# A nanobody at the surface of a diamine N-acetyltransferase

The target, a diamine N-acetyltransferase from Bacillota: MSGGKVKVKLRSLKPEDAPLMLEWMHDPSVVEKLQTNFAGKTLDDCLAFISAAEENSEDIHLAITQDGEDIYLGTVSLKHIRDGQAEFAITVRKCTMGTGCAIEAMRAILDYGIRELKLKRIYWCVDPENRRAVRFYDKNGFRRIPAPETRDYTPEQRLAYLWYEWTEEDTVPA

The starting nanobody: DVQLQESGGGLVQAGGSLRLSCAASGSIESLPYRGWWRQAPGKEREFVARILGDLPPILADSVKGRFTISIDSAENTLALQMNRLKPEDTAVYYCFALASNRYWGQGTQVTVSS

Predicted structure:
Amino acid sequence: MSGGKVKVKLRSLKPEDAPLMLEWMHDPSVVEKLQTNFAGKTLDDCLAFISAAEENSEDIHLAITQDGEDIYLGTVSLKHIRDGQAEFAITVRKCTMGTGCAIEAMRAILDYGIRELKLKRIYWCVDPENRRAVRFYDKNGFRRIPAPETRDYTPEQRLAYLWYEWTEEDTVPA
Amino acid sequence: DVQLQESGGGLVQAGGSLRLSCAASGSIESLPYRGWWRQAPGKEREFVARILGDLPPILADSVKGRFTISIDSAENTLALQMNRLKPEDTAVYYCFALASNRYWGQGTQVTVSS
Repeated sequence: MSGGKVKVKLRSLKPEDAPLMLEWMHDPSVVEKLQTNFAGKTLDDCLAFISAAEENSEDIHLAITQDGEDIYLGTVSLKHIRDGQAEFAITVRKCTMGTGCAIEAMRAILDYGIRELKLKRIYWCVDPENRRAVRFYDKNGFRRIPAPETRDYTPEQRLAYLWYEWTEEDTVPA
Repeated sequence: DVQLQESGGGLVQAGGSLRLSCAASGSIESLPYRGWWRQAPGKEREFVARILGDLPPILADSVKGRFTISIDSAENTLALQMNRLKPEDTAVYYCFALASNRYWGQGTQVTVSS
């Protein structure tokens, strides 16, 4: 059965997003396999992140909202933007999972990265034990790659994770 | 590569206004991220304002209500209107763009005397 189309809107993060950002940070089912330990984060930590994200010269962090309703569903990012490359990241609230919002947000930011930012390559990694995320990326046909050369990860981390990429070829329809 | 050039800096008394402009080697409107940062003597460069794509502008808390960022399509420039200037606004102001890389202008000095 085909799912319905879901429209999302990407916008700048704002302070009003902080409570819902904290919600997913404190949800073990969301964060258990993520690289950062979020359990100790506070509302003030979320507000600081939002402020830093708006004032960042290397990263783009955007709120995911459902079209027609300005309610925070998650965060999607392009990080370490340099030399035509960036790292993708996404985290969504539990209620957003399985709705199609995450894949639509991912498509939007990857397309923006290639077409507007003129990036040549966007990559990301996932803990193999994060089976939900691995299935999400594989099911949507994203290409696995060998661990890339990146200074943002230790050799141990690079070997421990599964790696994916998105390039110009993936965004230019035949 | 994106080349950026600022203009409009100068000396102004506290409470006064200045308008900065930034010209780009290509279309300023087509740049995905463009904004203004500033650096006071002895301090790190800090964010002032930006426009990402066609999203509403974001300004630093310290300048909200006093500064406005906009794109002047007719002149192909990014503008920063600075009102009710304070001595603590004294800095070199840099035009900035983020695309495949980070691009900075050379900077323009703004000095606010008391």

The site on the target combines an acidic stretch from E54 to D59, the nonpolar side chains of I60, I81, Y112 and L117, a loop around D83, and a strand leading to S12. The nanobody meets it with all three CDRs and part of its framework. Numbering is sequential along each chain, without an antibody scheme.

All structures and effects on binding here come from computation, not experiment. Each design is compared with the baseline, the best design up to that point.

## CDR3 and CDR2

Q: What does L98V do in the nanobody's CDR3?

A: The modelled interaction gets much weaker. L98 rests against the target's I60 and I81, and with valine no reliable binding pose emerges. The shorter side chain may be unable to reach both.

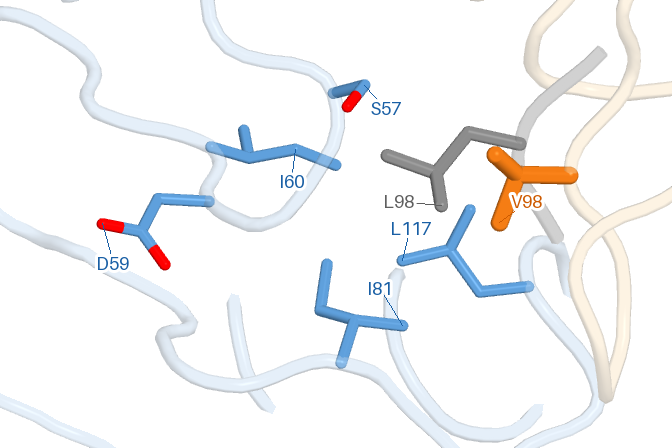
L98V near target S57, D59, I60, I81 and L117, with the old side chain gray, the new one orange and target residues blue. In every panel, a dashed line is a polar contact in that particular model; the text goes by what most predictions agree on, which may be fewer bonds.

Q: And G53I, in CDR2?

A: It is predicted to be strongly deleterious. G53 only grazes the target's Y112, and the mutant cannot be placed with confidence. Isoleucine may crowd the site or deny the loop a backbone shape that glycine allows.

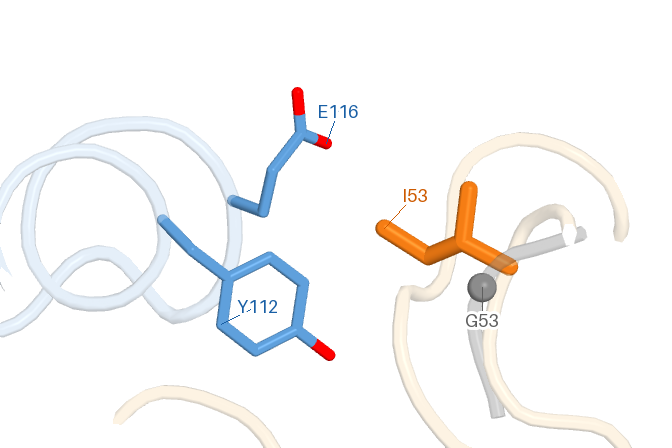
G53I with target Y112 and E116.

Q: How does L55Y fare, further along CDR2?

A: This design is predicted to bind far more weakly. Leucine lies against the target's R11; tyrosine keeps that contact, packs on L10 and hydrogen-bonds to its backbone. However, the nanobody's L52 loses target Y112, so the local gains may come at the cost of the loop's overall fit.

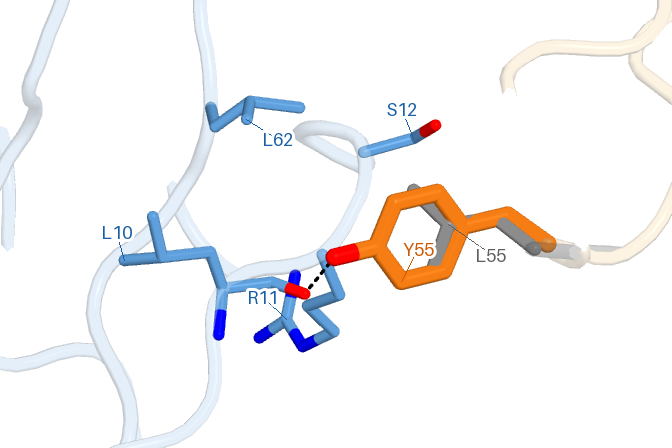
L55Y with target L10, R11, S12 and L62.

Q: What about L52R in the same loop?

A: The predicted effect is strongly negative. L52 packs against target I60 and Y112, while the arginine design has no dependable pose. A long, charged side chain probably fits poorly on this nonpolar patch.

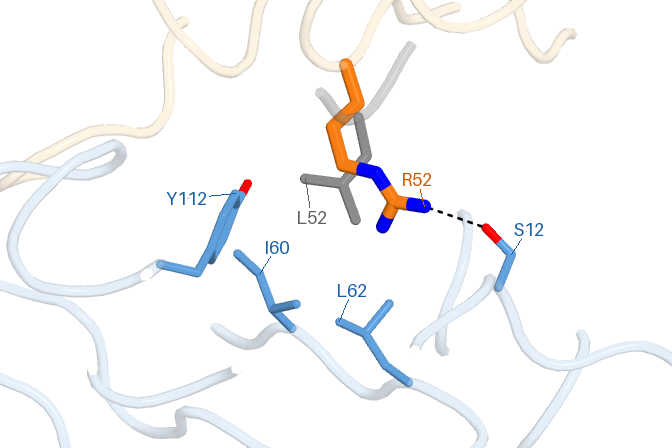
L52R with target S12, I60, L62 and Y112.

Q: Back in CDR3, what follows from L98P?

A: The modelled interaction becomes far weaker, and its geometry is uncertain. Proline lacks leucine's reach toward target I60 and I81, and it also constrains the backbone. Either could matter.

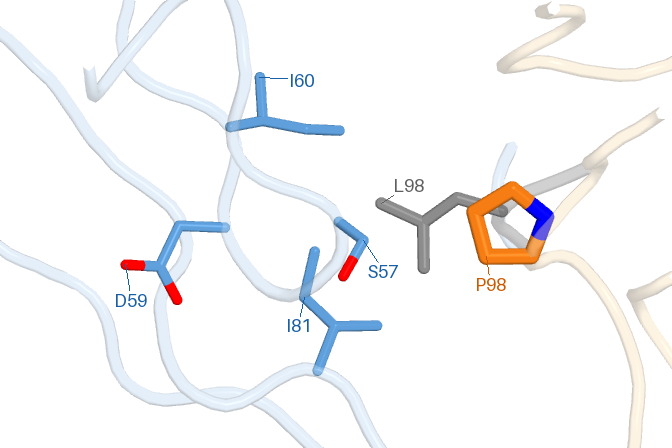
L98P laid onto the earlier design's pose, with target S57, D59, I60 and I81.

## CDR1 and the base of CDR3

Q: What happens with P32W in CDR1?

A: It is predicted to be deleterious. P32 packs on target E116 and L117, and its backbone hydrogen-bonds to Y112. Tryptophan touches all three but loses that bond.

Elsewhere, the nanobody's Y33 and R102 gain hydrogen bonds to the target backbone at N56 and I81, respectively. Yet L52 leaves target Y112, and R102 loses its salt bridge to E58. The large ring seems to shift the interface.

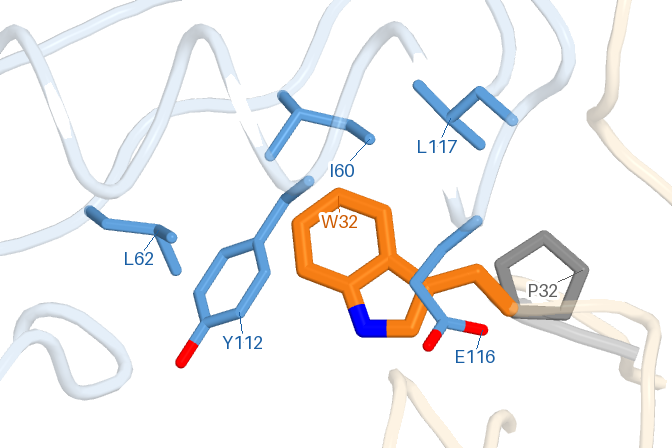
P32W with target I60, L62, Y112, E116 and L117.

Q: How about F96S, at the base of CDR3?

A: The predicted effect is positive, and F96S enters the baseline. Phenylalanine packs on target S57, whereas serine makes no lasting contact. The nanobody's F47 and R50 now pack on target E54, and F47's backbone hydrogen-bonds to E55. Meanwhile, W37 lets go of target N56, and R102 of E58. Removing the ring may let the framework settle against the acidic helix.

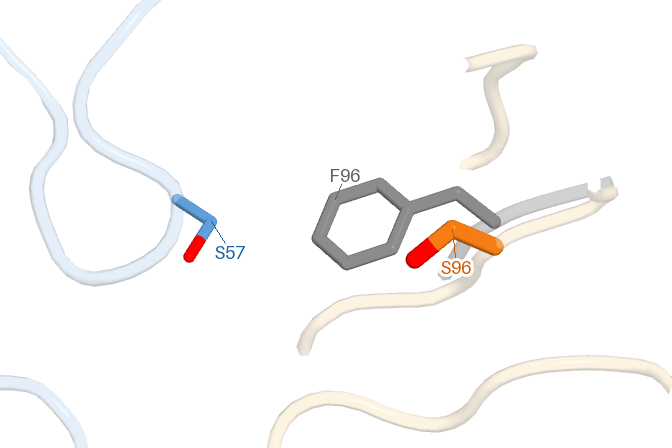
F96S with target S57.

## The CDR3 tip and the surrounding loops

Q: What does S100A change?

A: It is predicted to be neutral, so the baseline keeps serine. Both residues form backbone-to-backbone hydrogen bonds with target D83, G84 and L117. Those bonds need no hydroxyl, which probably explains the tolerance.

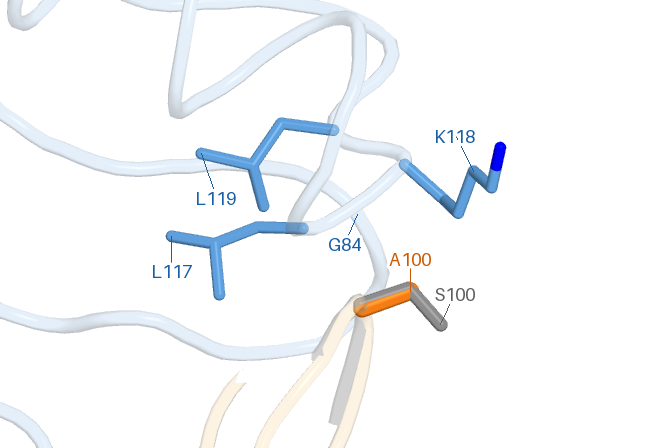
S100A with target G84, L117, K118 and L119.

Q: What if Y33K/L98M/S100A are made together?

A: The design is predicted to bind much more weakly. In the baseline, Y33 of CDR1 just brushes target E54, L98 packs on I60 and I81, and S100 bonds through its backbone. The triple mutant has no trustworthy pose. Earlier results at position 98 make methionine a suspect, but this design cannot separate the mutations.

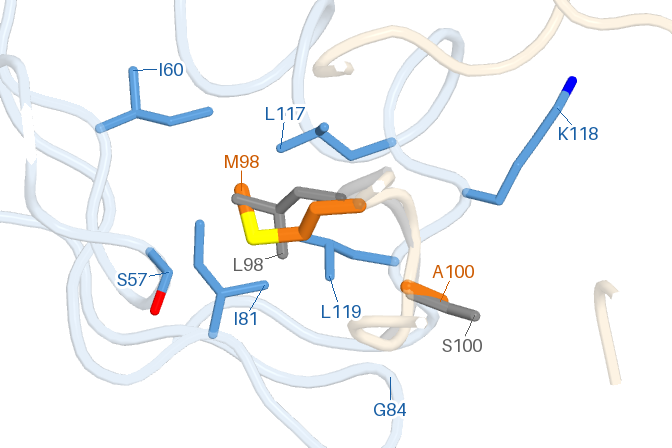
The S100A and L98M mutations with target S57, I60, I81, G84, L117, K118 and L119.

Q: Where does S30P, in CDR1, lead?

A: The modelled interaction gets weaker. Neither residue holds a steady contact with the target, so the effect looks indirect, perhaps through a reshaped loop. The nanobody's E29 gains a salt bridge to target K118, while Y33 hydrogen-bonds to E54 and packs on I60. In exchange, P32 loses its bond to target Y112 and its packing on L117, and L52 loses I60.

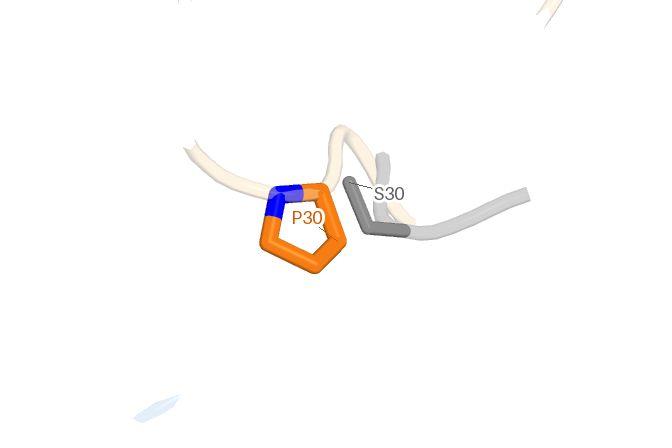
S30P, with no target residue close enough to be drawn.

Q: What is the effect of L98Q?

A: The predicted effect is sharply negative, with no convincing pose. Glutamine is close to leucine in size but would bring a polar amide to target I60 and I81. Taken with valine and proline, this suggests that both shape and nonpolar character matter here.

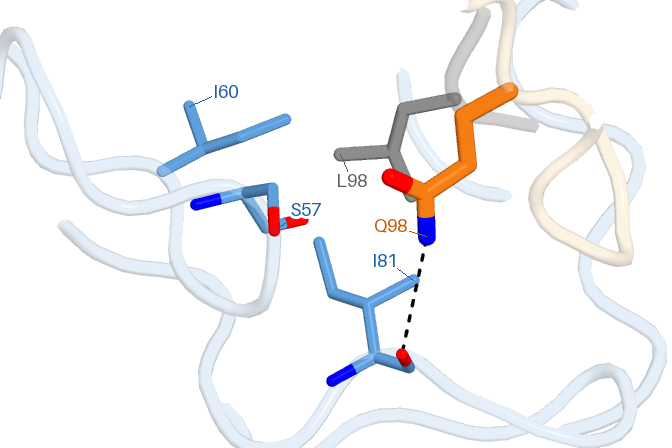
L98Q with target S57, I60 and I81.

Q: How does P32F compare with the baseline?

A: It is predicted to be highly deleterious. Like tryptophan, phenylalanine packs on target Y112, E116 and L117 but gives up the backbone hydrogen bond to Y112. The nanobody's D61 also loses a hydrogen bond to target S51, and A99 comes off L117. Both aromatics may disturb a loop shape that proline supports.

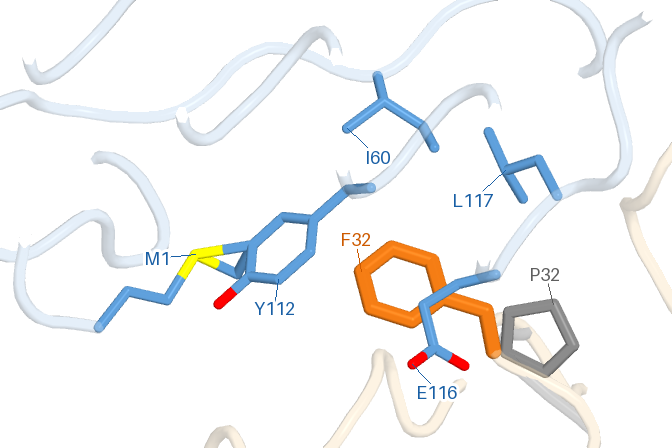
P32F with target M1, I60, Y112, E116 and L117.

Q: And L52I, in CDR2?

A: Predicted binding is far weaker. L52 packs on target I60 in this baseline, and its isomer yields no well-defined complex. Isoleucine is just as nonpolar but branches nearer the backbone. Since arginine also fares badly, the position seems to depend on leucine's particular shape.

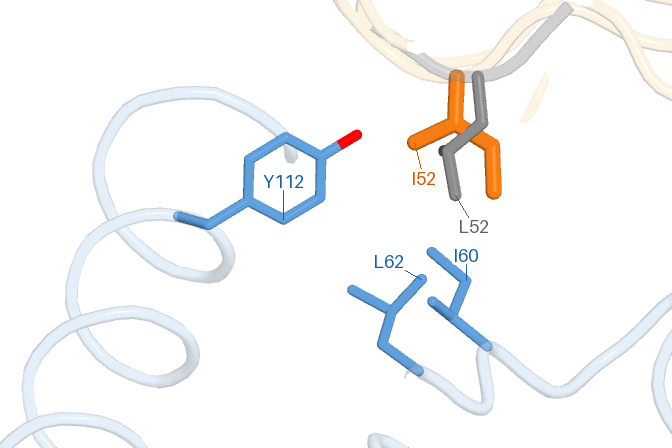
L52I with target I60, L62 and Y112.

## The acidic stretch and the D83 loop

Q: What comes of Y33K/S96F/S100A, which includes a return to phenylalanine at 96?

A: The modelled interaction gets stronger, and this design becomes the baseline. Where Y33 only skimmed target E54, K33 hydrogen-bonds to the backbone of N56 and D59. F96 packs on S57 again, A100 keeps the backbone bonds, and R102 regains its packing and salt bridge with E58. The nanobody's W37 and F47 give up contacts with target E55, and D61 loses its bond to S51.

Lysine's positive charge plausibly suits this acidic stretch, though no single mutation can take the credit. Y33K and S100A also appeared alongside L98M, so their value may depend on the residues at 96 and 98.

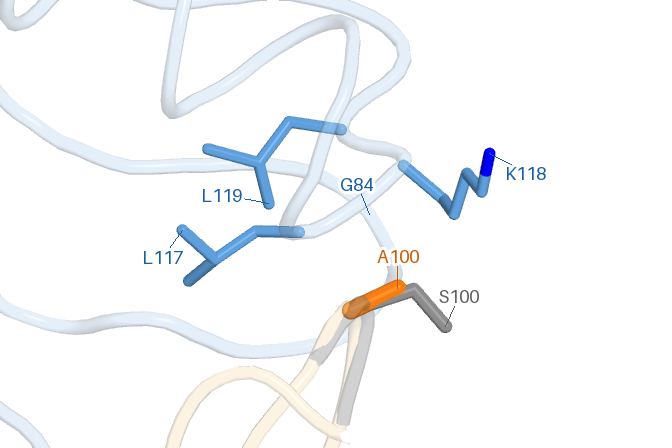
The S100A mutation with target G84, L117, K118 and L119.

Q: What does N101R do at the CDR3 tip?

A: It is predicted to be beneficial and is carried forward. N101 hydrogen-bonds to the backbone of target D83, whereas arginine hardly touches that residue. The nanobody's A100 also loses its bond to D83, while W37 regains packing on target E55. These contacts do not readily explain the gain, though added positive charge near an acidic surface may help.

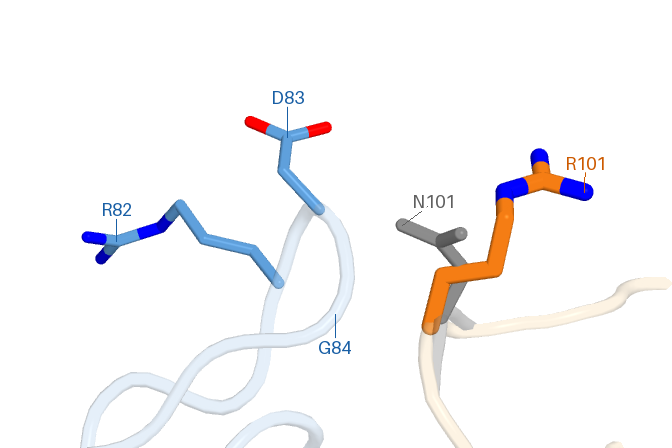
N101R with target R82, D83 and G84.

Q: What about R50Y/L55D/A99V, spanning CDR2 and CDR3?

A: The design is predicted to bind far more weakly, and its placement is unresolved. In the baseline, R50 hydrogen-bonds to target S12 and forms a salt bridge with E54, L55 packs on R11, and A99 lightly touches I81, L117 and L119. Tyrosine cannot keep the salt bridge, aspartate removes nonpolar surface, and valine may crowd its neighbours. Their separate contributions are unknown.

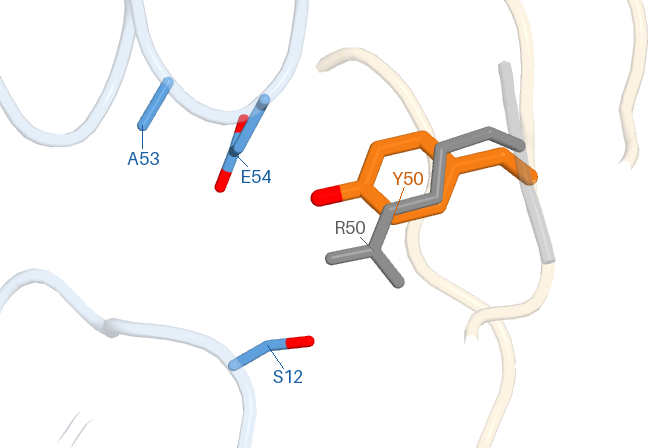
The R50Y mutation with target S12, A53 and E54.

## The whole interface

The best design overall differs from the start by Y33K/S100A/N101R, with F96 restored. It is predicted to bind much more tightly than the starting nanobody, in a confidently modelled pose.

Its sequence: DVQLQESGGGLVQAGGSLRLSCAASGSIESLPKRGWWRQAPGKEREFVARILGDLPPILADSVKGRFTISIDSAENTLALQMNRLKPEDTAVYYCFALAARRYWGQGTQVTVSS

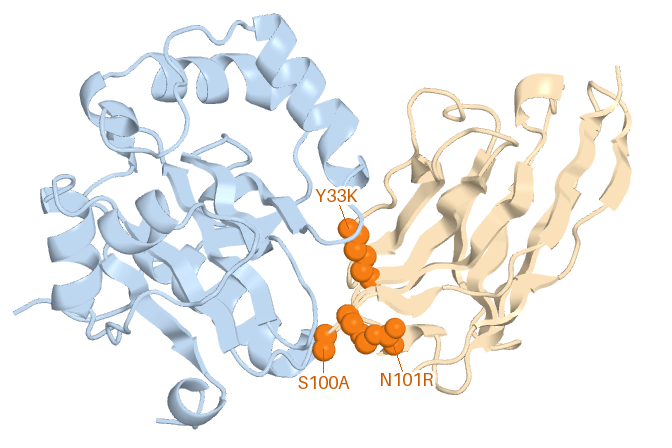
The final complex, with the target pale blue, the nanobody pale orange and side chains that differ from the start as orange spheres.

On the target's nonpolar patch, the predictions favor leucine at nanobody positions 52 and 98, packing on I60 and on Y112 and I81, respectively. They also favor P32, whose backbone bonds to target Y112, along with glycine at 53 and leucine at 55 against target R11.

Along the acidic stretch, the favored design offers positive side chains: K33 and R50 pair with target E54, and R102 with E58. The aromatics W37, F47, F96 and W104 pack along the same stretch, although serine at 96 is preferred in the starting background. Position 100 bonds to target G84 and L117 through its backbone and accepts serine or alanine. At 101, arginine is favored over asparagine despite little direct contact.

The predictions argue against aromatics at 32, proline at 30, isoleucine at 53, tyrosine at 55, and even conservative replacements for L52 or L98. They also warn against judging a mutation by its new hydrogen bonds without checking what the rest of the interface loses.